A tyrosine on a target helix, with the binder's phenylalanines gathered around it, was the landmark of this site. The target was an aminopeptidase from Enterococcus, possibly just one domain of it, and the binder was an 86-residue helical minibinder.

Target sequence: MGWMDQLKENFSFSELTGLYQAYQKGNLDIKGLLNNDFLKKYTDFADLDAFMAKLGIKDENQIMDFLKDRGNRQKADQVVNAHTQFDSVIAMLKKALNQ

Starting binder: QSSEERFAEDLLNFFVRELKEEEEEEGISEEDFKELEEGLSLFAKEFAKENHKQNGGGPIEFKPSDEPFFHIIFLLLLNLHKKIKA

Predicted starting complex, target first:
Amino acid sequence: MGWMDQLKENFSFSELTGLYQAYQKGNLDIKGLLNNDFLKKYTDFADLDAFMAKLGIKDENQIMDFLKDRGNRQKADQVVNAHTQFDSVIAMLKKALNQ
Amino acid sequence: QSSEERFAEDLLNFFVRELKEEEEEEGISEEDFKELEEGLSLFAKEFAKENHKQNGGGPIEFKPSDEPFFHIIFLLLLNLHKKIKA
Repeated sequence: MGWMDQLKENFSFSELTGLYQAYQKGNLDIKGLLNNDFLKKYTDFADLDAFMAKLGIKDENQIMDFLKDRGNRQKADQVVNAHTQFDSVIAMLKKALNQ
Repeated sequence: QSSEERFAEDLLNFFVRELKEEEEEEGISEEDFKELEEGLSLFAKEFAKENHKQNGGGPIEFKPSDEPFFHIIFLLLLNLHKKIKA
């Protein structure tokens, strides 16, 4: 099974590009991506602040930098696995990016 | 070189820099590195094509301010490779 087939199965390039262009214009933020409707549907968190509190993060702008560190990703994965339908924080973000 | 080709090249260069950092931290095998690089290259080319299309065929540019967005994409691609290997 080749990379192209896996990429097309896992990503909508049209949707990702649309999100990228919104990001460039300052029209996309983490609260828009992990919004209350998404959190209600896929998690037991009332809002993004509850998720961030479990990670010890005060501001949604810290999430991307937080996830650059492997130890932080492992901590986030534990929280995500305990409170959501996803096996990892990256799997959760993938779902949110593709909606 | 067209702006689409330059965007793809710049995005791939960013991905390769991130992959080298991950290799240093995780000890990625030479085989896994080559497989990941191939997947990152294919992604960069397809994304640049779609970005060019959605920009109405006008010039596109990869900027340092774009790096946080594509860092998340990089992590998604690492995860996908892990699932392919499993």

Every structure and outcome here came from computation, and none was measured. Each trial mutated the reference, meaning the best binder up to that point, and was compared with it.

## Trial 1: F7->V + E35->M

F7, on the binder's first helix, lay against target Y20, and E35, on the second, made a backbone hydrogen bond to target W3. Predicted affinity was essentially unchanged, and neither mutation was kept. V7 lost steady contact with the target, while M35 retained the hydrogen bond. The F7 contact was probably peripheral.

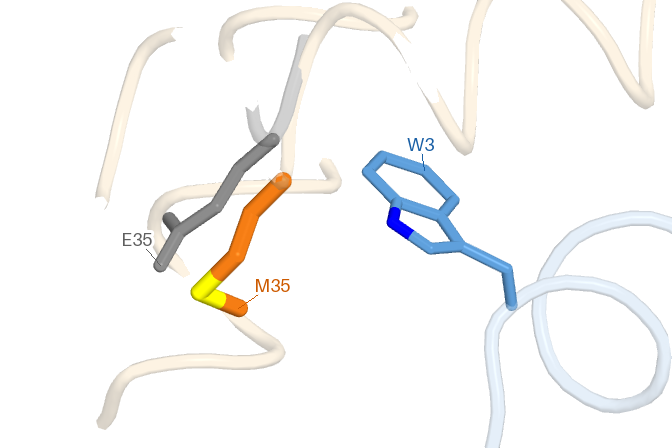
E35->M beside target W3, with the old side chain gray, the new one orange and the target blue. These views use one predicted model apiece and draw its polar contacts as dashes; some don't hold up in repeat predictions, and the text doesn't count them.

## Trial 2: N51->H

N51, on the second helix, touched target T17 and Y20 and hydrogen-bonded to Q21. No real effect on affinity was expected, so the reference stood. Histidine gave up target T17 but lay against Y20 and Q21 and kept the hydrogen bond, apparently an even trade between polar side chains.

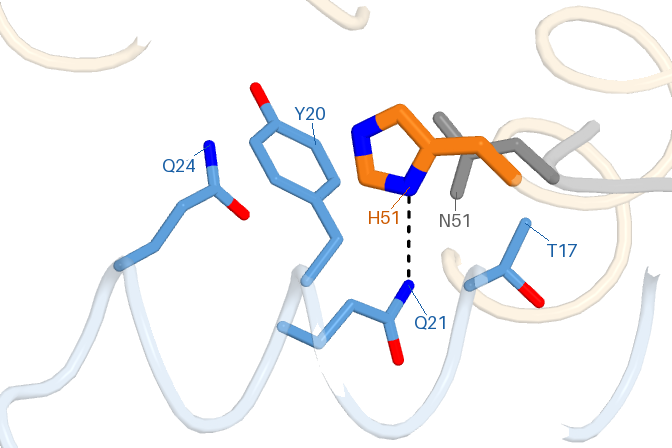
N51->H with target T17, Y20, Q21 and Q24.

## Trial 3: E46->F + N51->F + L77->M

E46 rested on target M4 and F13, N51 on T17, Y20 and Q21, and third-helix L77 only grazed target W3, L7 and F11. The computed call was flat binding, and nothing was carried forward. F46 added target L7, M77 settled onto the residues leucine had grazed, and F51 lost T17 and the Q21 hydrogen bond. Gains and losses may have cancelled.

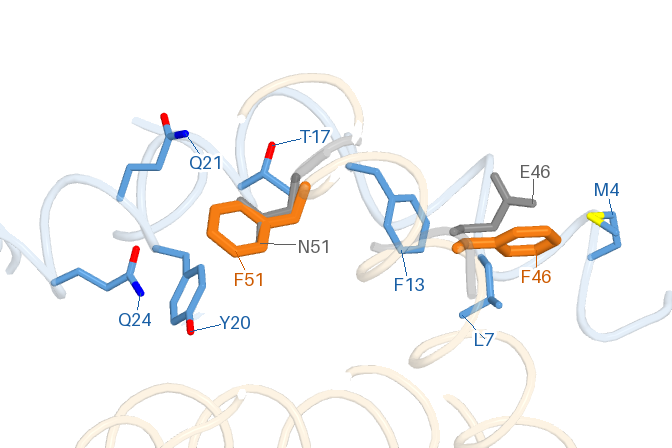
N51->F and E46->F with target M4, L7, F13, T17, Y20 and Q21.

## Trial 4: I72->F

I72, on the third helix, touched only target M64. The mutation was a predicted improvement for binding and became the reference. The ring kept target M64 and reached L93 and L97, while binder F69 gained M64 and binder L76 traded I90 for L97. Phenylalanine probably filled a hydrophobic recess that isoleucine was too short to span.

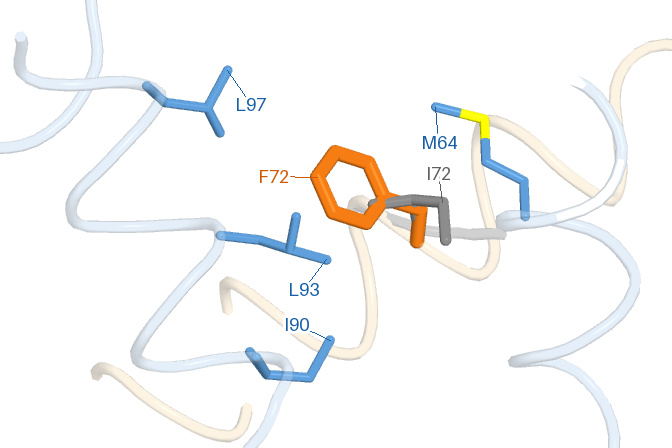
I72->F among target M64, I90, L93 and L97.

## Trial 5: E46->Y + F47->V + F70->Y

On the second helix, E46 touched target F13 and F47 covered L16, T17 and Y20; on the third, F70 also met target Y20. The binder ended up far weaker in the prediction and was discarded. It could not be placed reliably on the target. Shrinking the central F47 was a plausible cause, but either tyrosine could have contributed.

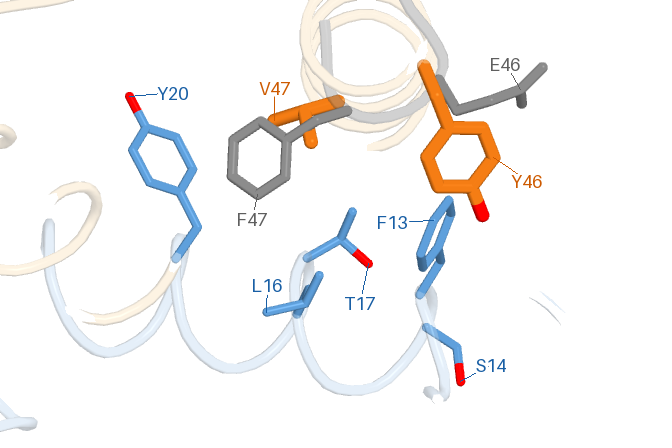
F47->V and E46->Y with target F13, S14, L16, T17 and Y20.

## Trial 6: L77->F

In the current reference, L77 sat against target L7 and F11. With phenylalanine there, predicted binding went down, and leucine stayed. The ring met target W3 and L7 but left F11, and binder F69 and L76 lost their recent contacts with target M64 and L97. A rigid ring may have nudged the third helix aside where flexible methionine had seemed to fit.

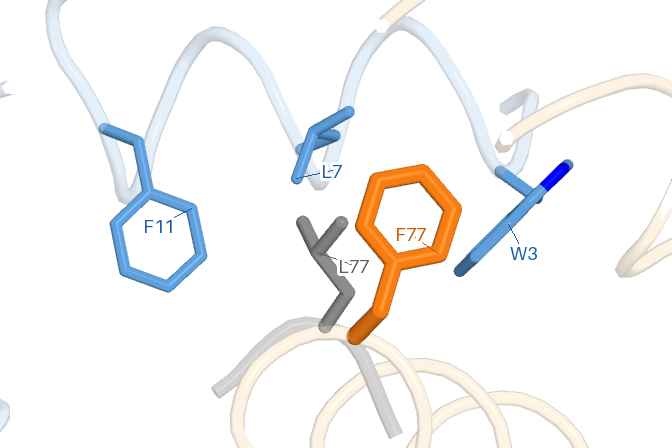
L77->F with target W3, L7 and F11.

## Trial 7: E35->F + F47->Q + H71->D

E35 made its backbone hydrogen bond to target W3, F47 covered target L16, T17 and Y20, and third-helix H71 leaned on target K68. Predicted affinity was sharply reduced, and the reference held. No dependable binding arrangement emerged. A polar amide would poorly replace a ring on that largely nonpolar surface, although the trial did not isolate it.

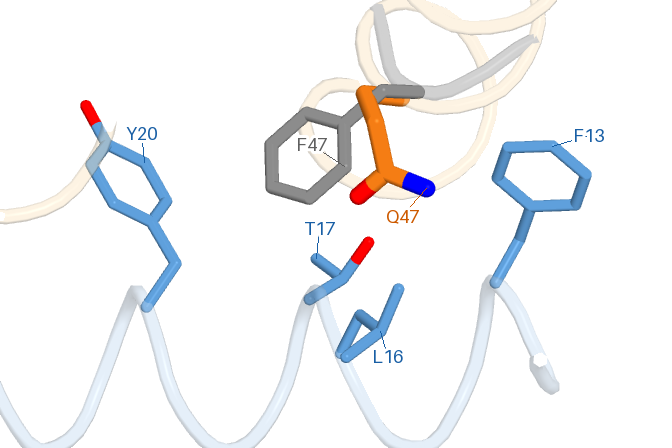
F47->Q, laid onto the reference's pose, with target F13, L16, T17 and Y20.

## Trial 8: E25->L + F69->L + L75->Q

First-helix E25 formed a salt bridge with target R70. On the third helix, F69 spanned target L19, Y20, Y23 and M64, and L75 touched R73 and I90. The modelled effect on affinity was strongly detrimental, and the set was dropped. L25 lost steady contact, L69 kept only the target's tyrosines, and Q75 merely brushed I90. Charge pairing and hydrophobic coverage went together, so the blame could not be divided.

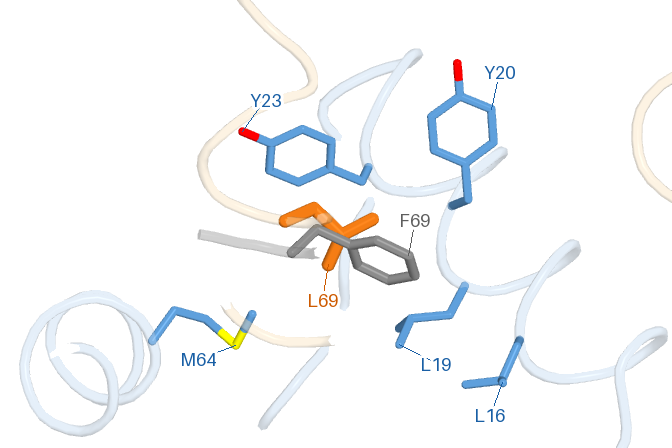
F69->L with target L16, L19, Y20, Y23 and M64.

## Trial 9: F47->V

This time F47, lying across target L16, T17 and Y20, was mutated alone. The computed call was binding far down, so phenylalanine remained. Valine touched only target F13, and binder F69 and L76 slipped off target M64 and L97. The large ring probably both filled the middle of the interface and seated its neighbours. Its loss could by itself account for much of trial 5.

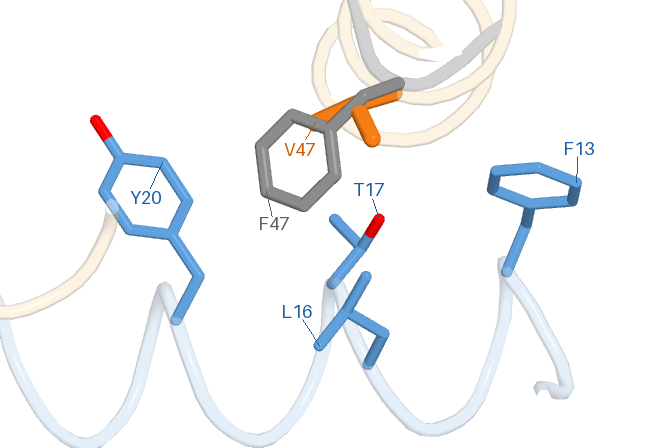
F47->V with target F13, L16, T17 and Y20.

## Trial 10: N51->L + P68->S + H71->N

N51 touched target T17 and Y20 and hydrogen-bonded to Q21. On the third helix, P68 rested on target D65 and K68, and H71 on K68. Together the mutations were a large predicted improvement for binding and became the reference. L51 lay across target T17, Y20 and Q21, S68 touched M64 and hydrogen-bonded to D65, and N71 stayed on K68. Leucine may have fitted its shallow patch better, and serine offered a donor that proline lacks, but neither was tested alone.

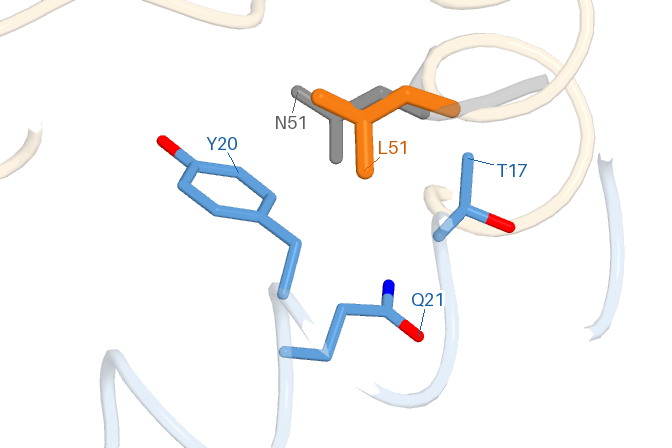
N51->L with target T17, Y20 and Q21.

## Trial 11: E22->F + L40->D + L51->V

First-helix E22 paired with target R70, second-helix L40 skimmed target W3, and L51 covered target T17, Y20 and Q21. The result was a much weaker binder by prediction, and it was set aside. Its position on the target was too uncertain to read contacts from. Removing a salt bridge, putting charge near the tryptophan or shortening residue 51 could each have mattered.

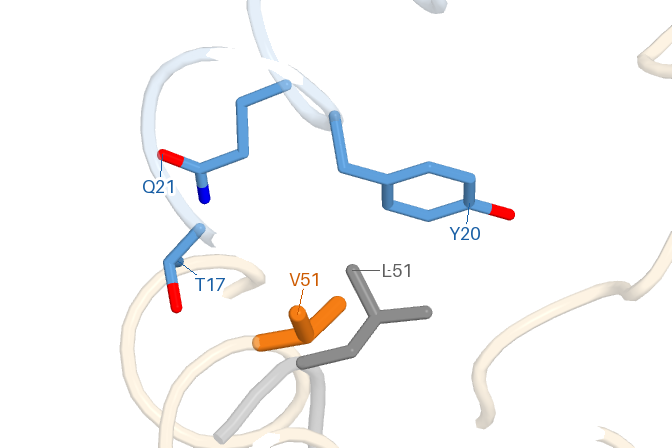
L51->V with target T17, Y20 and Q21.

## Trial 12: E38->F + N71->D + I84->L

Second-helix E38 had no lasting target contact, N71 touched target K68, and I84, near the binder's C-terminus, lay on target W3 and Q6. Expected binding went down steeply, and the reference was retained. F38 reached target W3 and L84 kept the old partners, but D71 hardly met K68, and binder L76 lost target L97. The third helix may have loosened, though no single cause was isolated.

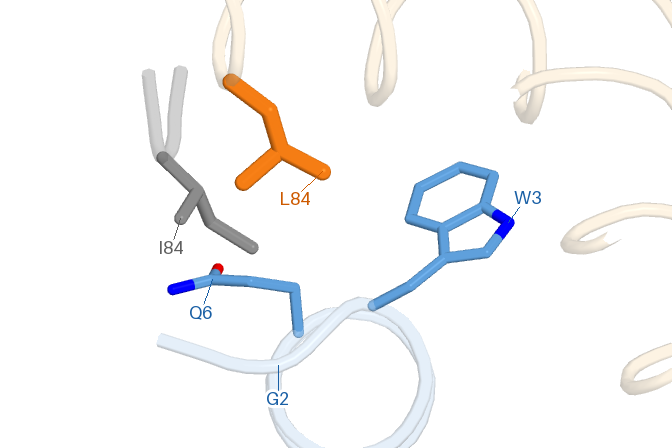
I84->L with target G2, W3 and Q6.

## Trial 13: E22->Y + E50->L + N71->W

E22 held its salt bridge to target R70, second-helix E50 lay along target F13, S14 and T17, and N71 met target K68. Predicted affinity was greatly reduced, and none of these was kept. Y22 lost steady contact, L50 kept the same neighbours, and W71 spread over target L67, K68 and R73. Binder L76 again left target L97. The lost charge pair or crowding by tryptophan could have outweighed the added surface.

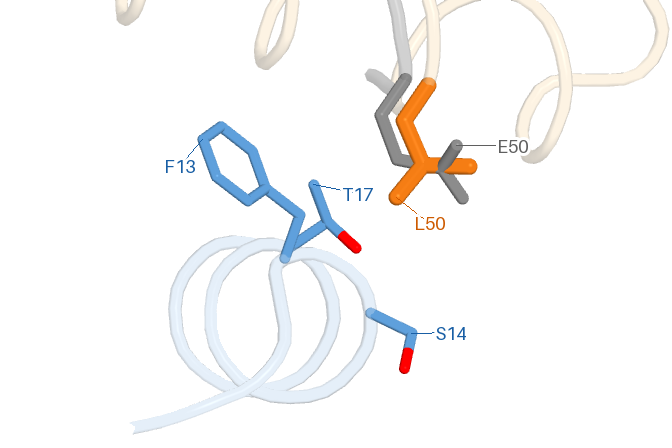
E50->L with target F13, S14 and T17.

## Trial 14: S65->Y

S65, early in the third helix, made a backbone hydrogen bond to target Y23. The computed effect on affinity was severely detrimental, and serine stayed. Tyrosine preserved that bond and gained no partner, so the contacts did not explain the result.

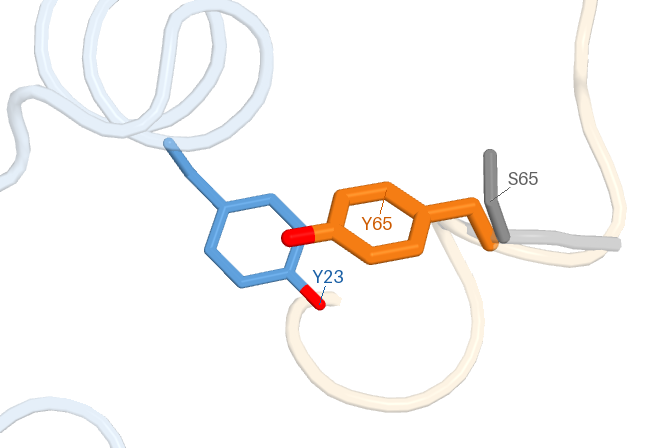
S65->Y beside target Y23.

## Trial 15: E22->V + F43->A + N71->D

E22 paired with target R70, second-helix F43 nestled among target L7, F13 and L16, and N71 touched target K68. The prediction put binding far down, leaving the reference in place. V22 lost the salt bridge, and A43 retained only target F13, probably leaving a cavity. D71 paired with target K68 but also approached the like-charged D65, and binder S68 lost its hydrogen bond to that aspartate. Any of these could have hurt.

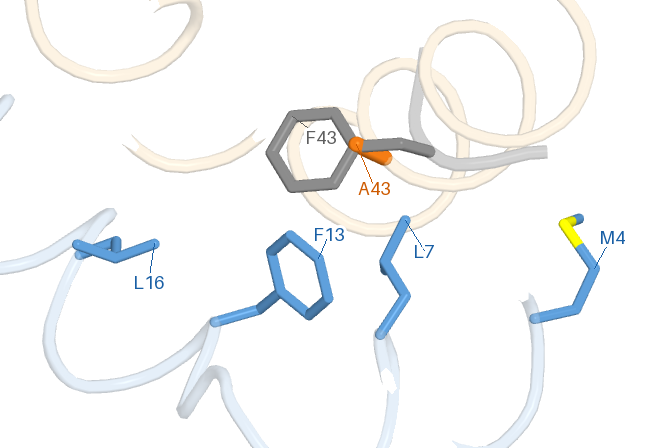
F43->A with target M4, L7, F13 and L16.

## Trial 16: S68->P + N71->H + H81->F

S68 touched target M64 and hydrogen-bonded to D65, N71 met target K68, and third-helix H81 lay on target W3. This combination, which restored two starting residues, was a major predicted setback for binding and was dropped. P68 made only glancing contacts and lost the hydrogen bond, while H71 and F81 kept their predecessors' partners. Since L51 remained, the S68 and N71 pair probably contributed in trial 10, although H81->F clouded the comparison.

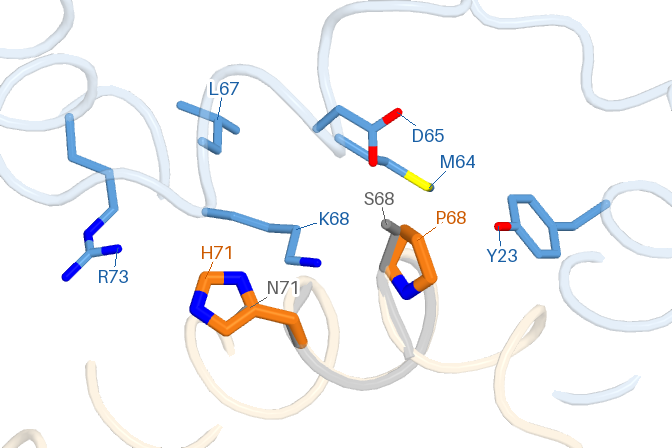
S68->P and N71->H with target Y23, M64, D65, L67, K68 and R73.

## Trial 17: G39->L + I84->V

G39, on the second helix, scarcely reached target W3 and M4, and I84 lay on target W3 and Q6. The binder ended up stronger in the prediction and became the reference. L39 sat against target W3 and L7, and V84 kept the old partners. Binder E35, E38 and L42 closed on target W3, while binder L77 and L80 left target L7. Leucine plausibly filled a gap and steadied the helix, but its share could not be separated from valine's.

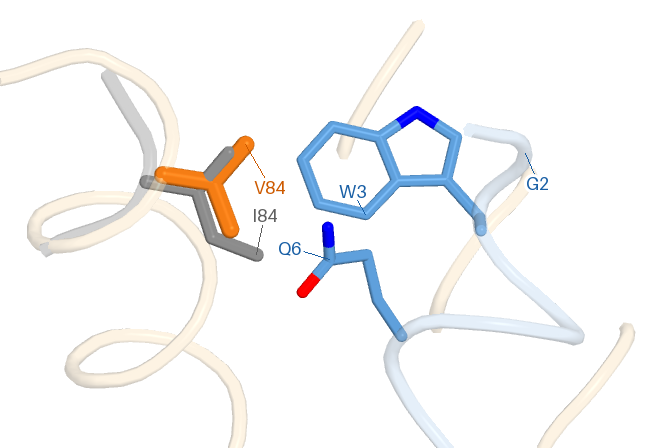
I84->V with target G2, W3 and Q6.

## Trial 18: D66->Q + F72->Y

On the third helix, D66 touched and hydrogen-bonded to target Y20, and F72 sat among target M64, I90 and L93. Predicted binding went down heavily, and both mutations were rejected. Q66 lay along target Y20, Y23 and Q24 without the hydrogen bond, and Y72 kept only M64. Binder S65 also lost its bond to target Y23, and binder L76 left target L97. A hydroxyl probably suited the hydrophobic recess poorly, though the lost hydrogen bonds may have mattered as much.

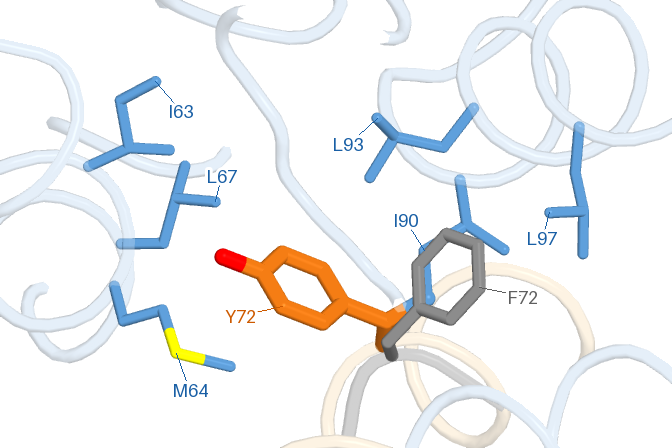
F72->Y with target I63, M64, L67, I90, L93 and L97.

## What this target wants

The best design came from trial 17 and carried G39->L + N51->L + P68->S + H71->N + I72->F + I84->V. It was predicted to bind far better than the start, with a confidently modelled interface.

Final binder: QSSEERFAEDLLNFFVRELKEEEEEEGISEEDFKELEELLSLFAKEFAKELHKQNGGGPIEFKPSDESFFNFIFLLLLNLHKKVKA

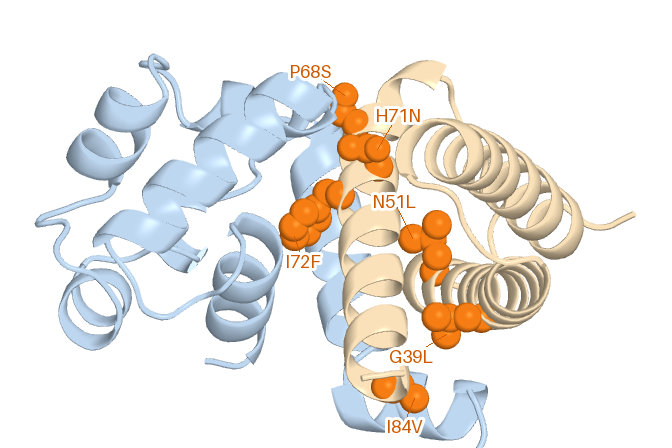
The whole final complex, with the target pale blue, the binder pale orange and side chains that differ from the start as orange spheres.

The predictions favored a core of large nonpolar side chains. The clearest cases were binder F47 across target F13, L16, T17 and Y20, and binder F72 in the recess by target M64 and L93. With less direct evidence, they favored binder F43 and F69 flanking that core, L51 over target T17, Y20 and Q21, and L39 and V84 around target W3. Binder L76 resting on target L97 was a useful sign of good seating, since many weaker variants lost it.

At the rim, the predictions favored small polar residues: binder S65 and D66 bonding to target Y23 and Y20, and S68 and N71 facing target D65 and K68. They also favored keeping first-helix glutamates near target R70. Apart from S65, these preferences rested on combined mutations.

Taken singly, valine at binder position 47, tyrosine at 65 and phenylalanine at 77 were the changes to avoid. Combined trials also argued against shrinking binder residues 43 or 69, adding a hydroxyl at 72, or placing an acid at 71 near target D65. Extra bulk was favored where it appeared to fill an existing hydrophobic gap, and new contacts alone did not ensure better predicted binding.